The target is an HNH domain-containing protein, or possibly just one domain of it, and the binder is a helical miniprotein of 94 residues.

Target sequence: MTRKKTLINKIYKKKQDKKCYFCPCNDYDLLDVHRINEGSNGGKYTEFNTVVVCSLCHRKIHSGKIKVFRKYFSTKGWVLHYLDENNVEHFD

Starting binder: SRELVRRFRGIVEEVVRENAGRPMTELEFNGLLRDRMIAEYGDDAADEVFRIVVARNKELVRRDPAFGEITDKEPVRPPNSPEEFLRVYERILQ

Here is the predicted structure of the unmutated complex.
Amino acid sequence: MTRKKTLINKIYKKKQDKKCYFCPCNDYDLLDVHRINEGSNGGKYTEFNTVVVCSLCHRKIHSGKIKVFRKYFSTKGWVLHYLDENNVEHFD
Amino acid sequence: SRELVRRFRGIVEEVVRENAGRPMTELEFNGLLRDRMIAEYGDDAADEVFRIVVARNKELVRRDPAFGEITDKEPVRPPNSPEEFLRVYERILQ
């Protein structure tokens, strides 16, 4: 159940979000679901642990140019805590 | 599910009791809820209930703009204690 539900949620999340979190890219074929805590560290495909990103921004995350820390719930929606390429801190 | 919502309501009430009178921001309060939900019921349960909460809040804001103004004005409505957040969650979890 969990593996199948997680796979379905990943596909659904790309279709629901439709664009990269960090840039205007909205080409579905270029979008990935990034796990904030990596699978090698036990991270799962949950809403709290995922963000939709394009291939370029995904490489920026892996290289450390964009630093993603944690996703929070708020009553208005999900909030991502991260540093952009200029080391500017965001909660948005 | 109704059981998941009931479990979450218990978590909200427990966190409020444990932190009674303690000033905190919405993100701090919701972090306590998330961490407690994960600790007691696991990642998948926590993820599912918060998706329900977000969906219900969106619908409440759509139906009742006054509720939306209450939840949108955190800087001008400084919640000084978890008891104030409880009122918001009681509305969402009905």

The site on the target centres on a strand running from Arg70 to Phe73 and the loop that follows, Ser74 to Gly77. Trp78, Phe91 and a second loop containing Lys44, Thr46, Glu47 and Phe48 complete it. The binder meets this surface mainly with its second and third helices.

Every structure and every effect on binding described here comes from computation, not experiment. Mutations are always in the binder, and each mutant is compared with the parent sequence, the best design up to that point.

Gain, loss or no change from Asp44→Glu/Asp47→Asn/Phe50→Leu?

Prediction: No change. Among these helix 3 residues, Glu44 stays peripheral, Asn47 lacks the aspartate's hydrogen bond to the target's Glu47 backbone, and Leu50 keeps contact with the target's Phe73 and Trp78 but not Phe48. The binder shifts and finds other contacts, which may compensate. The parent stays.

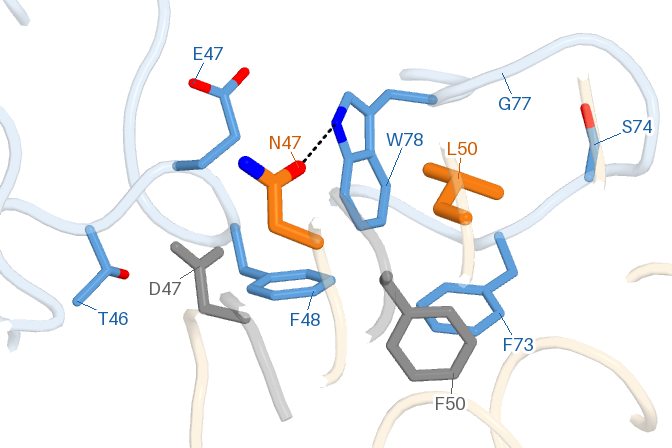
Phe50→Leu and Asp47→Asn near the target's Glu47, Phe48, Phe73 and Trp78, with old side chains gray, new ones orange and target residues blue. Here and below, any dashes link polar atoms that lie close in one sampled model; some don't hold up in repeat predictions, and the text doesn't count them.

Does Ala46→Ser compromise recognition of the target?

Prediction: Yes, severely. Ala46 in helix 3 only grazes the target's Phe48, and the mutant has no reliable docked position. So slight a contact does not explain the loss, though serine is more polar and less helix-friendly than alanine.

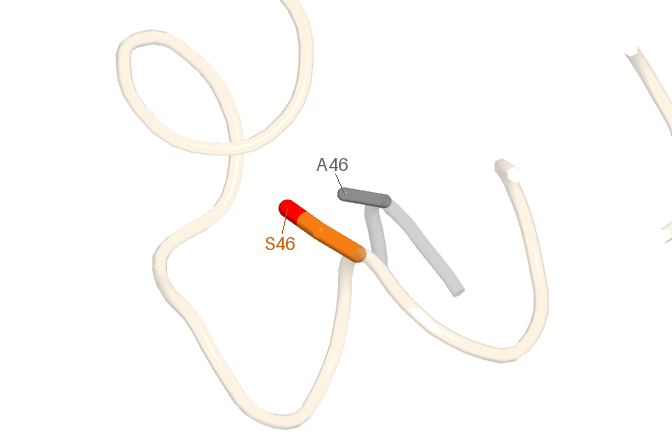
Ala46→Ser laid onto the parent's pose, with no target residue close enough to draw.

If Asp43→Gln went into the binder, would the complex be more or less stable?

Prediction: Less stable. Asp43, in helix 3, sits at the fringe of the target's Lys44 and Thr46. With glutamine the binder cannot be placed with confidence. Perhaps a negative charge near that lysine helps even without close contact.

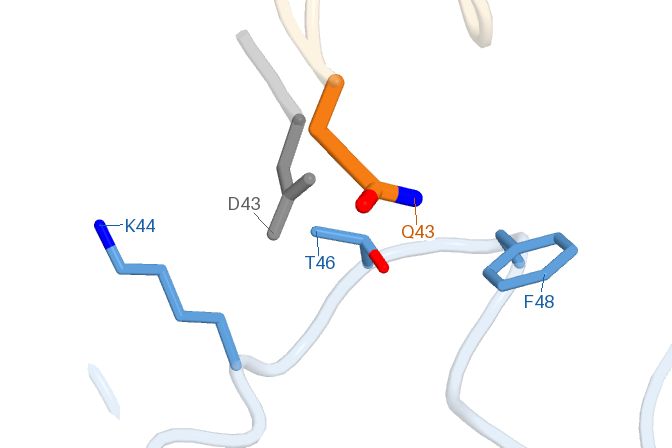
Asp43→Gln beside the target's Lys44, Thr46 and Phe48.

How would you characterise the binding outcome of Asp47→Lys?

Prediction: Greatly impaired binding. Asp47 rests against the target's Thr46 and Glu47 and hydrogen-bonds to the latter's backbone. The lysine mutant yields no trustworthy complex. Since asparagine was tolerated in a combination, the likely trouble is lysine's length or positive charge more than the missing acid.

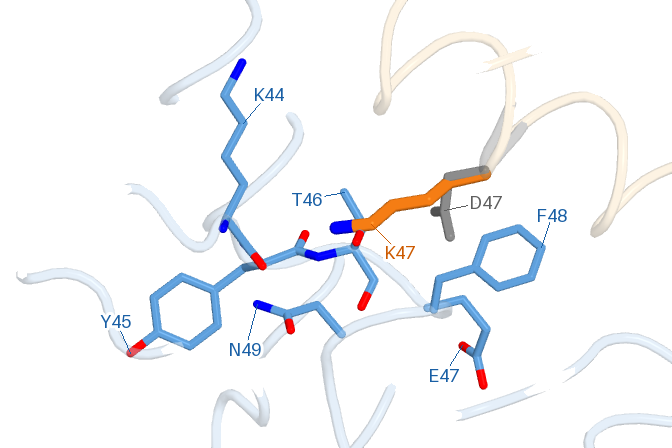
Asp47→Lys laid onto the parent's pose, by the target's loop around Thr46, Glu47 and Phe48.

Would the Ile92→Met mutant bind more weakly than the parent sequence, or more strongly?

Prediction: Probably neither. Ile92 in helix 5 leans on the target's Thr75, while methionine finds no lasting partner. That contact seems dispensable, or is offset by small rearrangements around the target's Phe48. The parent keeps its isoleucine.

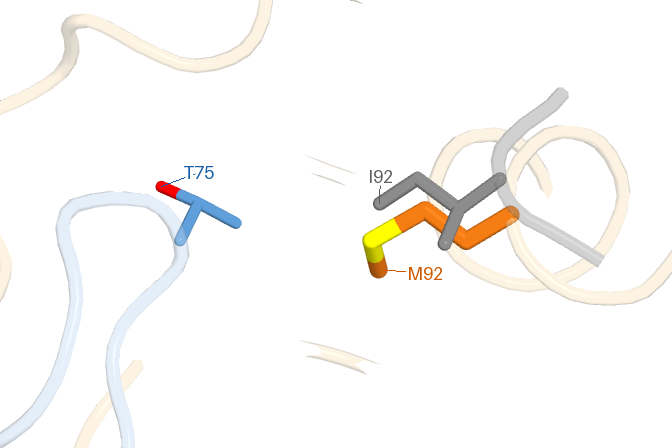
Ile92→Met near the target's Thr75.

Gain, loss or no change from Leu27→Thr/Arg51→Pro/Val54→Tyr?

Prediction: A large loss. The complex no longer takes a dependable shape. Threonine shortens a helix 2 side chain that lay against the target's Tyr72 and Phe91, and tyrosine adds bulk where valine met the target's Phe73 and Gly77. Arg51 had no stable contact, but proline could disrupt helix 3. Any of the three might be responsible.

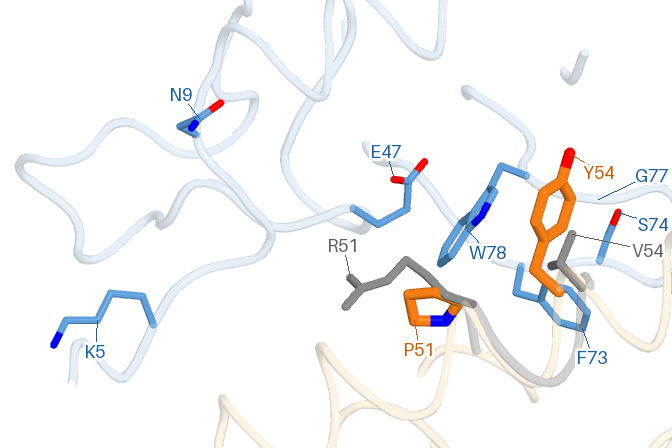
Val54→Tyr and Arg51→Pro facing the target's Glu47, Phe73, Gly77 and Trp78.

Does Asn30→Val compromise recognition of the target?

Prediction: Yes, recognition suffers. Asn30 in helix 2 both touches the target's Phe73 and hydrogen-bonds to its backbone. Valine has no polar group to satisfy that strand, which may be why the mutant's placement is uncertain.

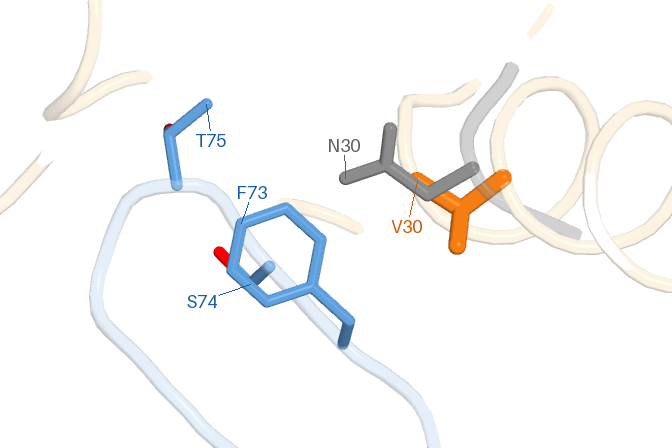
Asn30→Val next to the target's Phe73, Ser74 and Thr75.

With Asp43→Glu/Glu48→Asp/Lys73→Phe in the binder, would the complex be more or less stable?

Prediction: More stable. Glu43 keeps the negative charge and reaches farther, settling against the target's Lys44 and Thr46. Binder position 48 has no regular partner before or after, and the binder's new Phe73, in a loop, only skims the target's Thr75 and Lys76. Glu43 is the most visible change, but the credit cannot be divided. All three mutations enter the parent sequence.

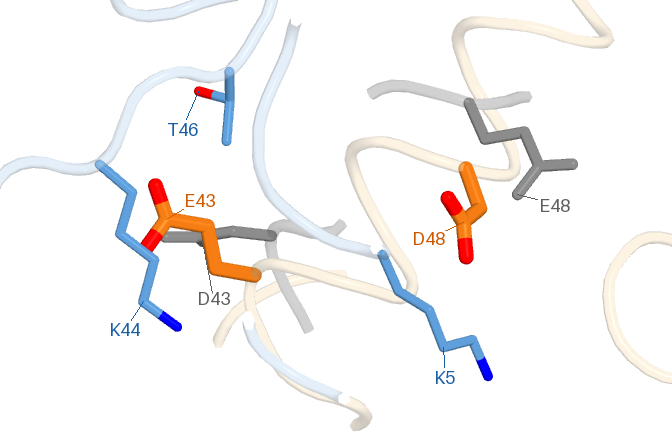
Asp43→Glu and Glu48→Asp with the target's Lys5, Lys44 and Thr46.

How would you characterise the binding outcome of Arg34→Gln?

Prediction: Improved binding. Arg34 in helix 2 lay against the target's Phe48, but its positive charge was close to the target's Arg70. Glutamine removes that likely repulsion and hydrogen-bonds to the backbone of the target's Lys71 and Phe73. An amide can both donate and accept hydrogen bonds, which suits an exposed strand edge. Elsewhere, the binder's Glu43 gains a bond to the target's Lys44 backbone. Gln34 is carried forward.

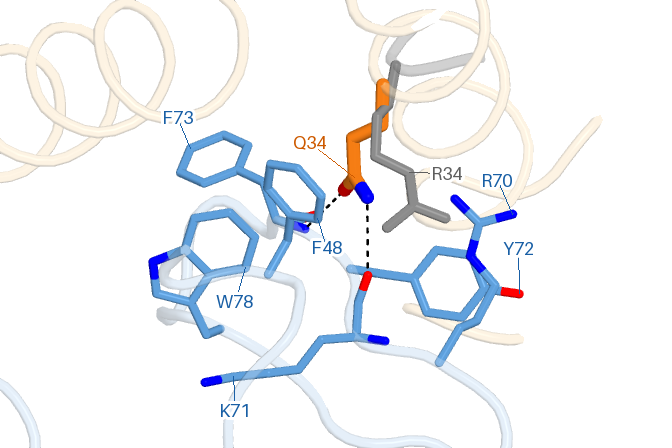
Arg34→Gln along the target's strand from Arg70 to Phe73, with Phe48 nearby.

Would the Glu43→Lys mutant bind more weakly than the parent sequence, or more strongly?

Prediction: More weakly, most likely. Lysine still touches the target's Lys44 and Phe48, but its hydrogen bond goes to the backbone of Gly42 instead of Lys44. Placing a positive charge beside a target lysine plausibly hurts. The binder's Glu26 also loses its hold on the target's Ser74 and Thr75.

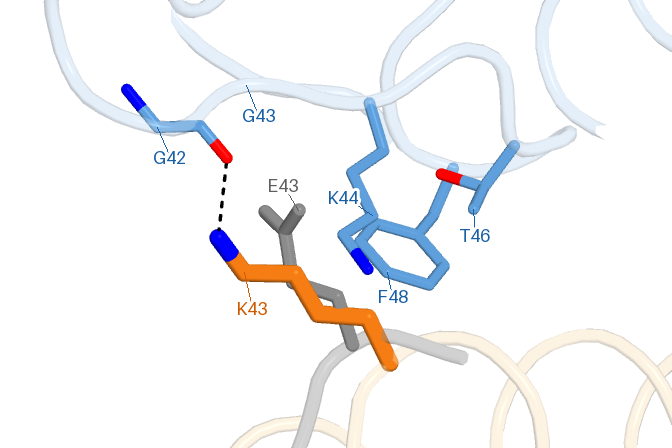
Glu43→Lys by the target's Gly42, Lys44 and Phe48.

Gain, loss or no change from Gly31→Pro/Ile38→Asp/Glu43→Arg?

Prediction: A loss. The binder moves to a new position. In helix 2, Pro31 presses on the target's Tyr72, which glycine hardly reached, and Asp38 trades isoleucine's contact with the target's Phe48 for a salt bridge to Arg70. Arg43 leaves the target's Lys44 and lands beside that same positive Arg70. The binder's Leu27 also loses its aromatic partners. Charge repulsion and a proline-strained helix are both possible causes.

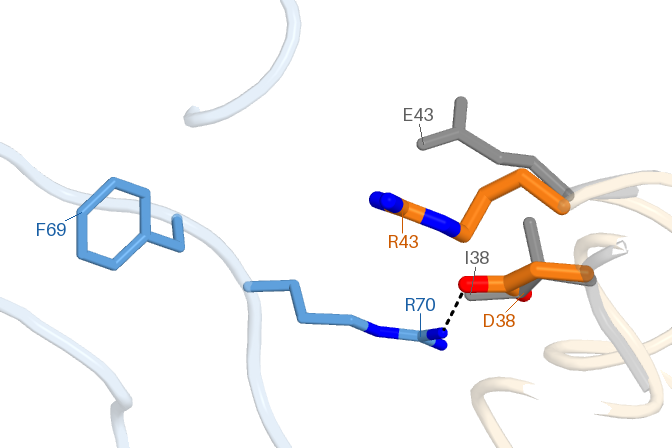
Glu43→Arg and Ile38→Asp near the target's Phe69 and Arg70, with the old binder laid onto the new pose.

Does Gln34→Asn compromise recognition of the target?

Prediction: Yes, recognition declines. Asparagine offers the same amide on a side chain one carbon shorter. It touches the target's Phe48 but makes neither hydrogen bond to the backbone of Lys71 and Phe73. Reach appears to matter as much as chemistry here.

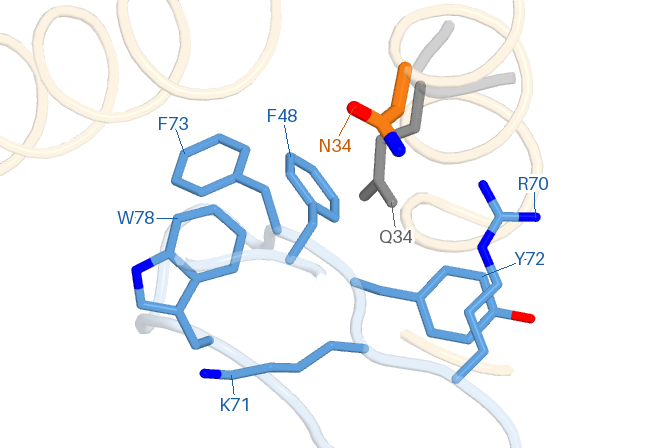
Gln34→Asn among the target's Phe48, Lys71, Tyr72 and Phe73.

If Ala46→Asn/Phe50→Asp/Val76→Leu went into the binder, would the complex be more or less stable?

Prediction: Far less stable. No convincing binding mode remains. Aspartate puts a charge where Phe50 nestled against the target's Phe73 and Trp78, a harsher change than the earlier leucine. But Ala46 has already proved sensitive alone, and Val76, in a loop, touched the target's Phe91, so the blame cannot be assigned.

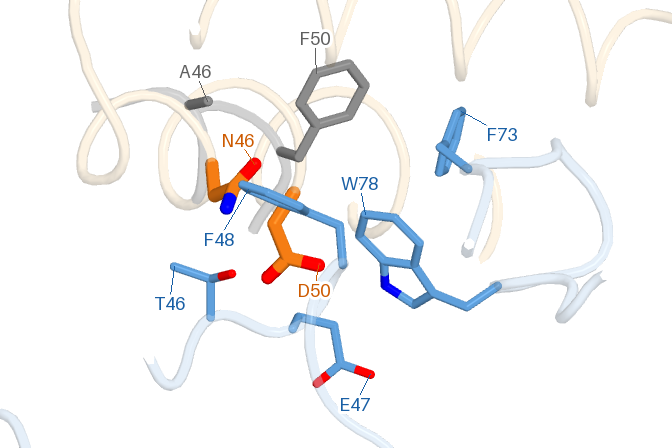
Phe50→Asp and Ala46→Asn laid onto the parent's pose, near the target's Phe48, Phe73 and Trp78.

How would you characterise the binding outcome of Thr71→Ser?

Prediction: Unchanged binding. This loop residue touches the target's Thr75 and hydrogen-bonds to it through the binder's backbone. Serine does both, so threonine's extra methyl seems unimportant. The parent retains Thr71.

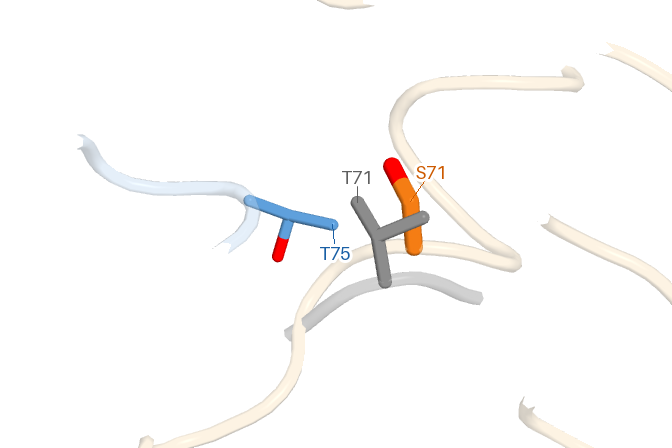
Thr71→Ser beside the target's Thr75.

Would the Glu43→Leu mutant bind more weakly than the parent sequence, or more strongly?

Prediction: Probably more weakly. Leucine preserves contact with the target's Lys44 and Phe48 but cannot make the hydrogen bond to the Lys44 backbone. The neighbouring binder residue, Asp44, also loses its salt bridge to that lysine. Filling the space is apparently not enough, and the substitutions so far point to an acid at position 43.

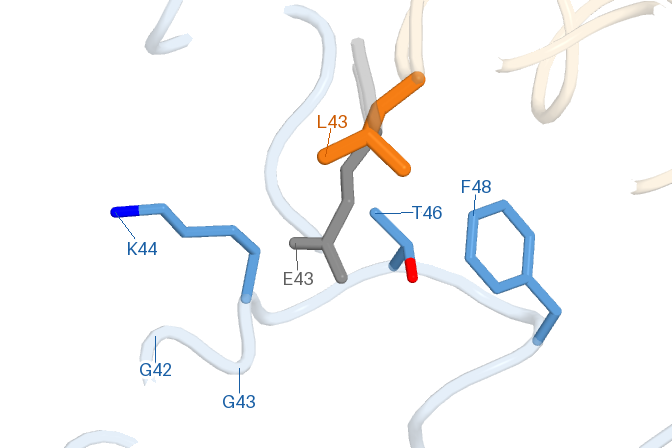
Glu43→Leu against the target's Lys44, Thr46 and Phe48.

Gain, loss or no change from Asp35→Gln?

Prediction: A large loss. Asp35 in helix 2 forms a salt bridge with the target's Arg70, whereas neutral glutamine scarcely meets it. Contacts from the binder's Glu43 and Asp44 to the target's Lys44 slip too. The charge pair looks like an anchor for this side of the interface.

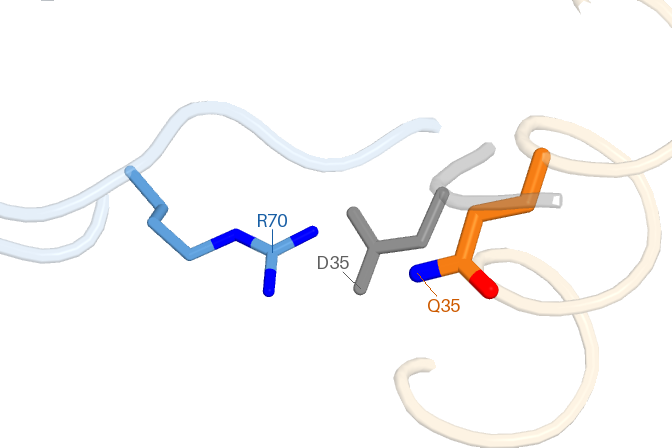
Asp35→Gln opposite the target's Arg70.

Does Arg51→Tyr compromise recognition of the target?

Prediction: No, recognition is about the same. Arg51 in helix 3 only brushes the target. Tyrosine lies against the target's Lys15 and Glu47 and hydrogen-bonds to the latter, but the binder's Glu26 loses some of its grip on the target's Ser74 and Thr75. The changes may cancel, and Arg51 stays.

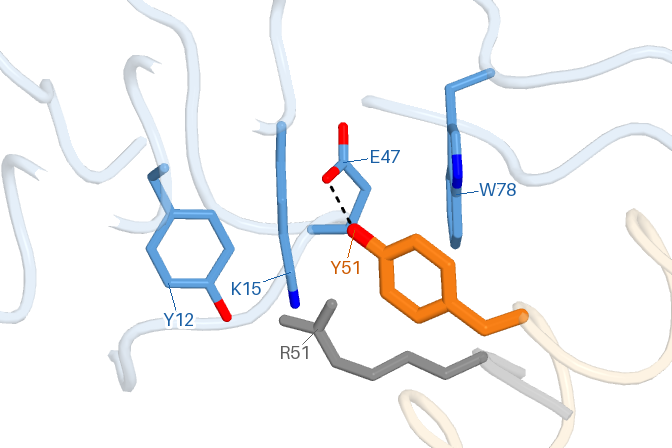
Arg51→Tyr near the target's Tyr12, Lys15, Glu47 and Trp78.

With Glu13→Arg in the binder, would the complex be more or less stable?

Prediction: Less stable. Neither residue at this helix 1 position makes a lasting target contact, so there is no direct explanation. The binder's Glu43 and Asp44 lose their polar bonds to the target's Lys44. The charge reversal may act indirectly, through the binder's fold or its attraction to a lysine-rich target.

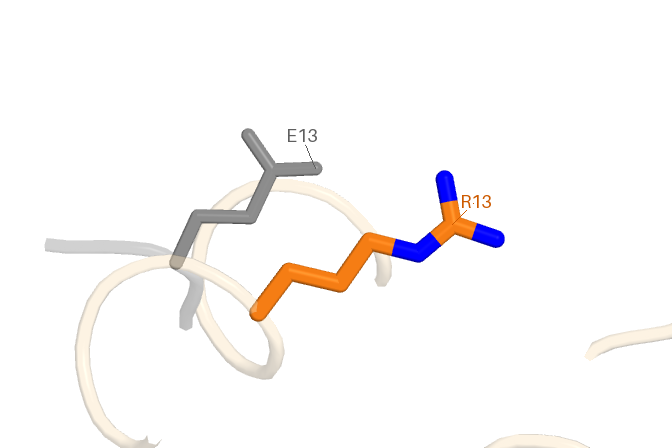
Glu13→Arg, with no target residue close enough to draw.

How would you characterise the binding outcome of Asn57→Leu?

Prediction: Greatly improved binding. Asn57 in helix 3 touched the target's Thr75 and hydrogen-bonded to its backbone. Leucine gives up that bond but spreads across the target's Phe73, Ser74 and Thr75. The binder's Lys58 and Val61 also close in on this target loop, while the salt bridge from the binder's Asp72 to the target's Lys76 disappears. A broader nonpolar seal around the target's Phe73 seems to outweigh the lost polar bonds. Leu57 joins the parent sequence.

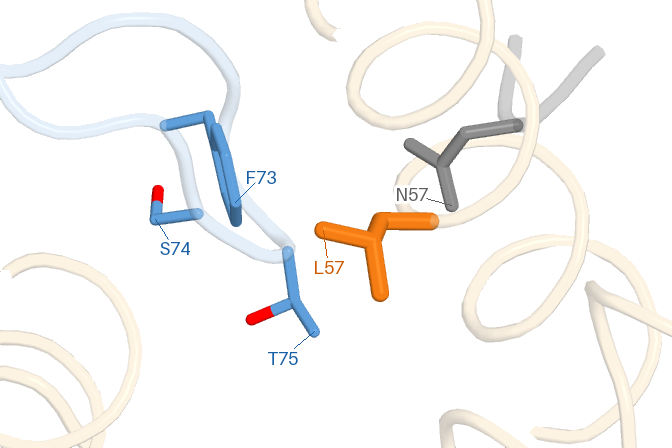
Asn57→Leu against the target's Phe73, Ser74 and Thr75.

The best design overall therefore carries Arg34→Gln/Asp43→Glu/Glu48→Asp/Asn57→Leu/Lys73→Phe. Its interface is modelled with confidence, and it is predicted to bind far better than the starting design.

Final binder: SRELVRRFRGIVEEVVRENAGRPMTELEFNGLLQDRMIAEYGEDAADDVFRIVVARLKELVRRDPAFGEITDFEPVRPPNSPEEFLRVYERILQ

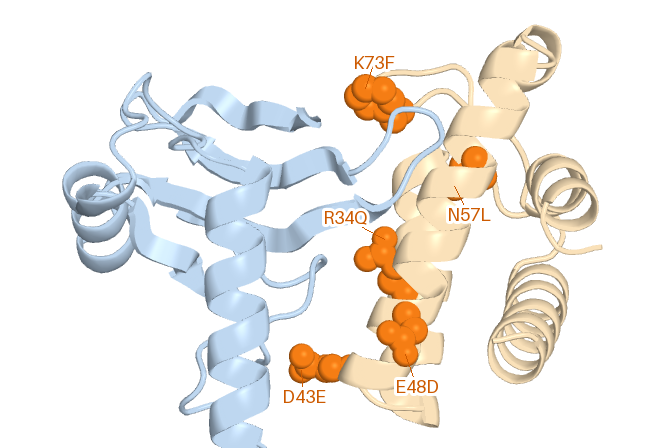
The final complex, with the target pale blue, the binder pale orange and side chains that differ from the start shown as orange spheres.

So what does this target want? The predictions favor a hydrophobic cradle for its Phe73, built from binder residues Phe8, Leu33, Phe50, Val53, Val54, Leu57 and Tyr89, with the binder's Leu27 covering the target's Tyr72 and Phe91. Only Leu57 among these was tested alone.

Along the target's strand, they favor amides that reach the backbone: Asn30 and Gln34 in the binder. Around the rim, they favor acids: binder Asp35 for the target's Arg70, and binder Glu43 and Asp44 for its Lys44. The binder's Glu26 and Asp47 add hydrogen bonds to the target's Thr75 and Glu47, and binder position 46 does best left as alanine. Binder positions 51, 71 and 92 have some latitude.

The predictions argue against positive charge at binder positions 13, 34, 43 and 47, against neutralising Asp35 or Glu43, and against shortening Gln34 or making Asn30 nonpolar. Prolines in the interface helices and an acid at position 50 also look risky, though they appeared only alongside other mutations.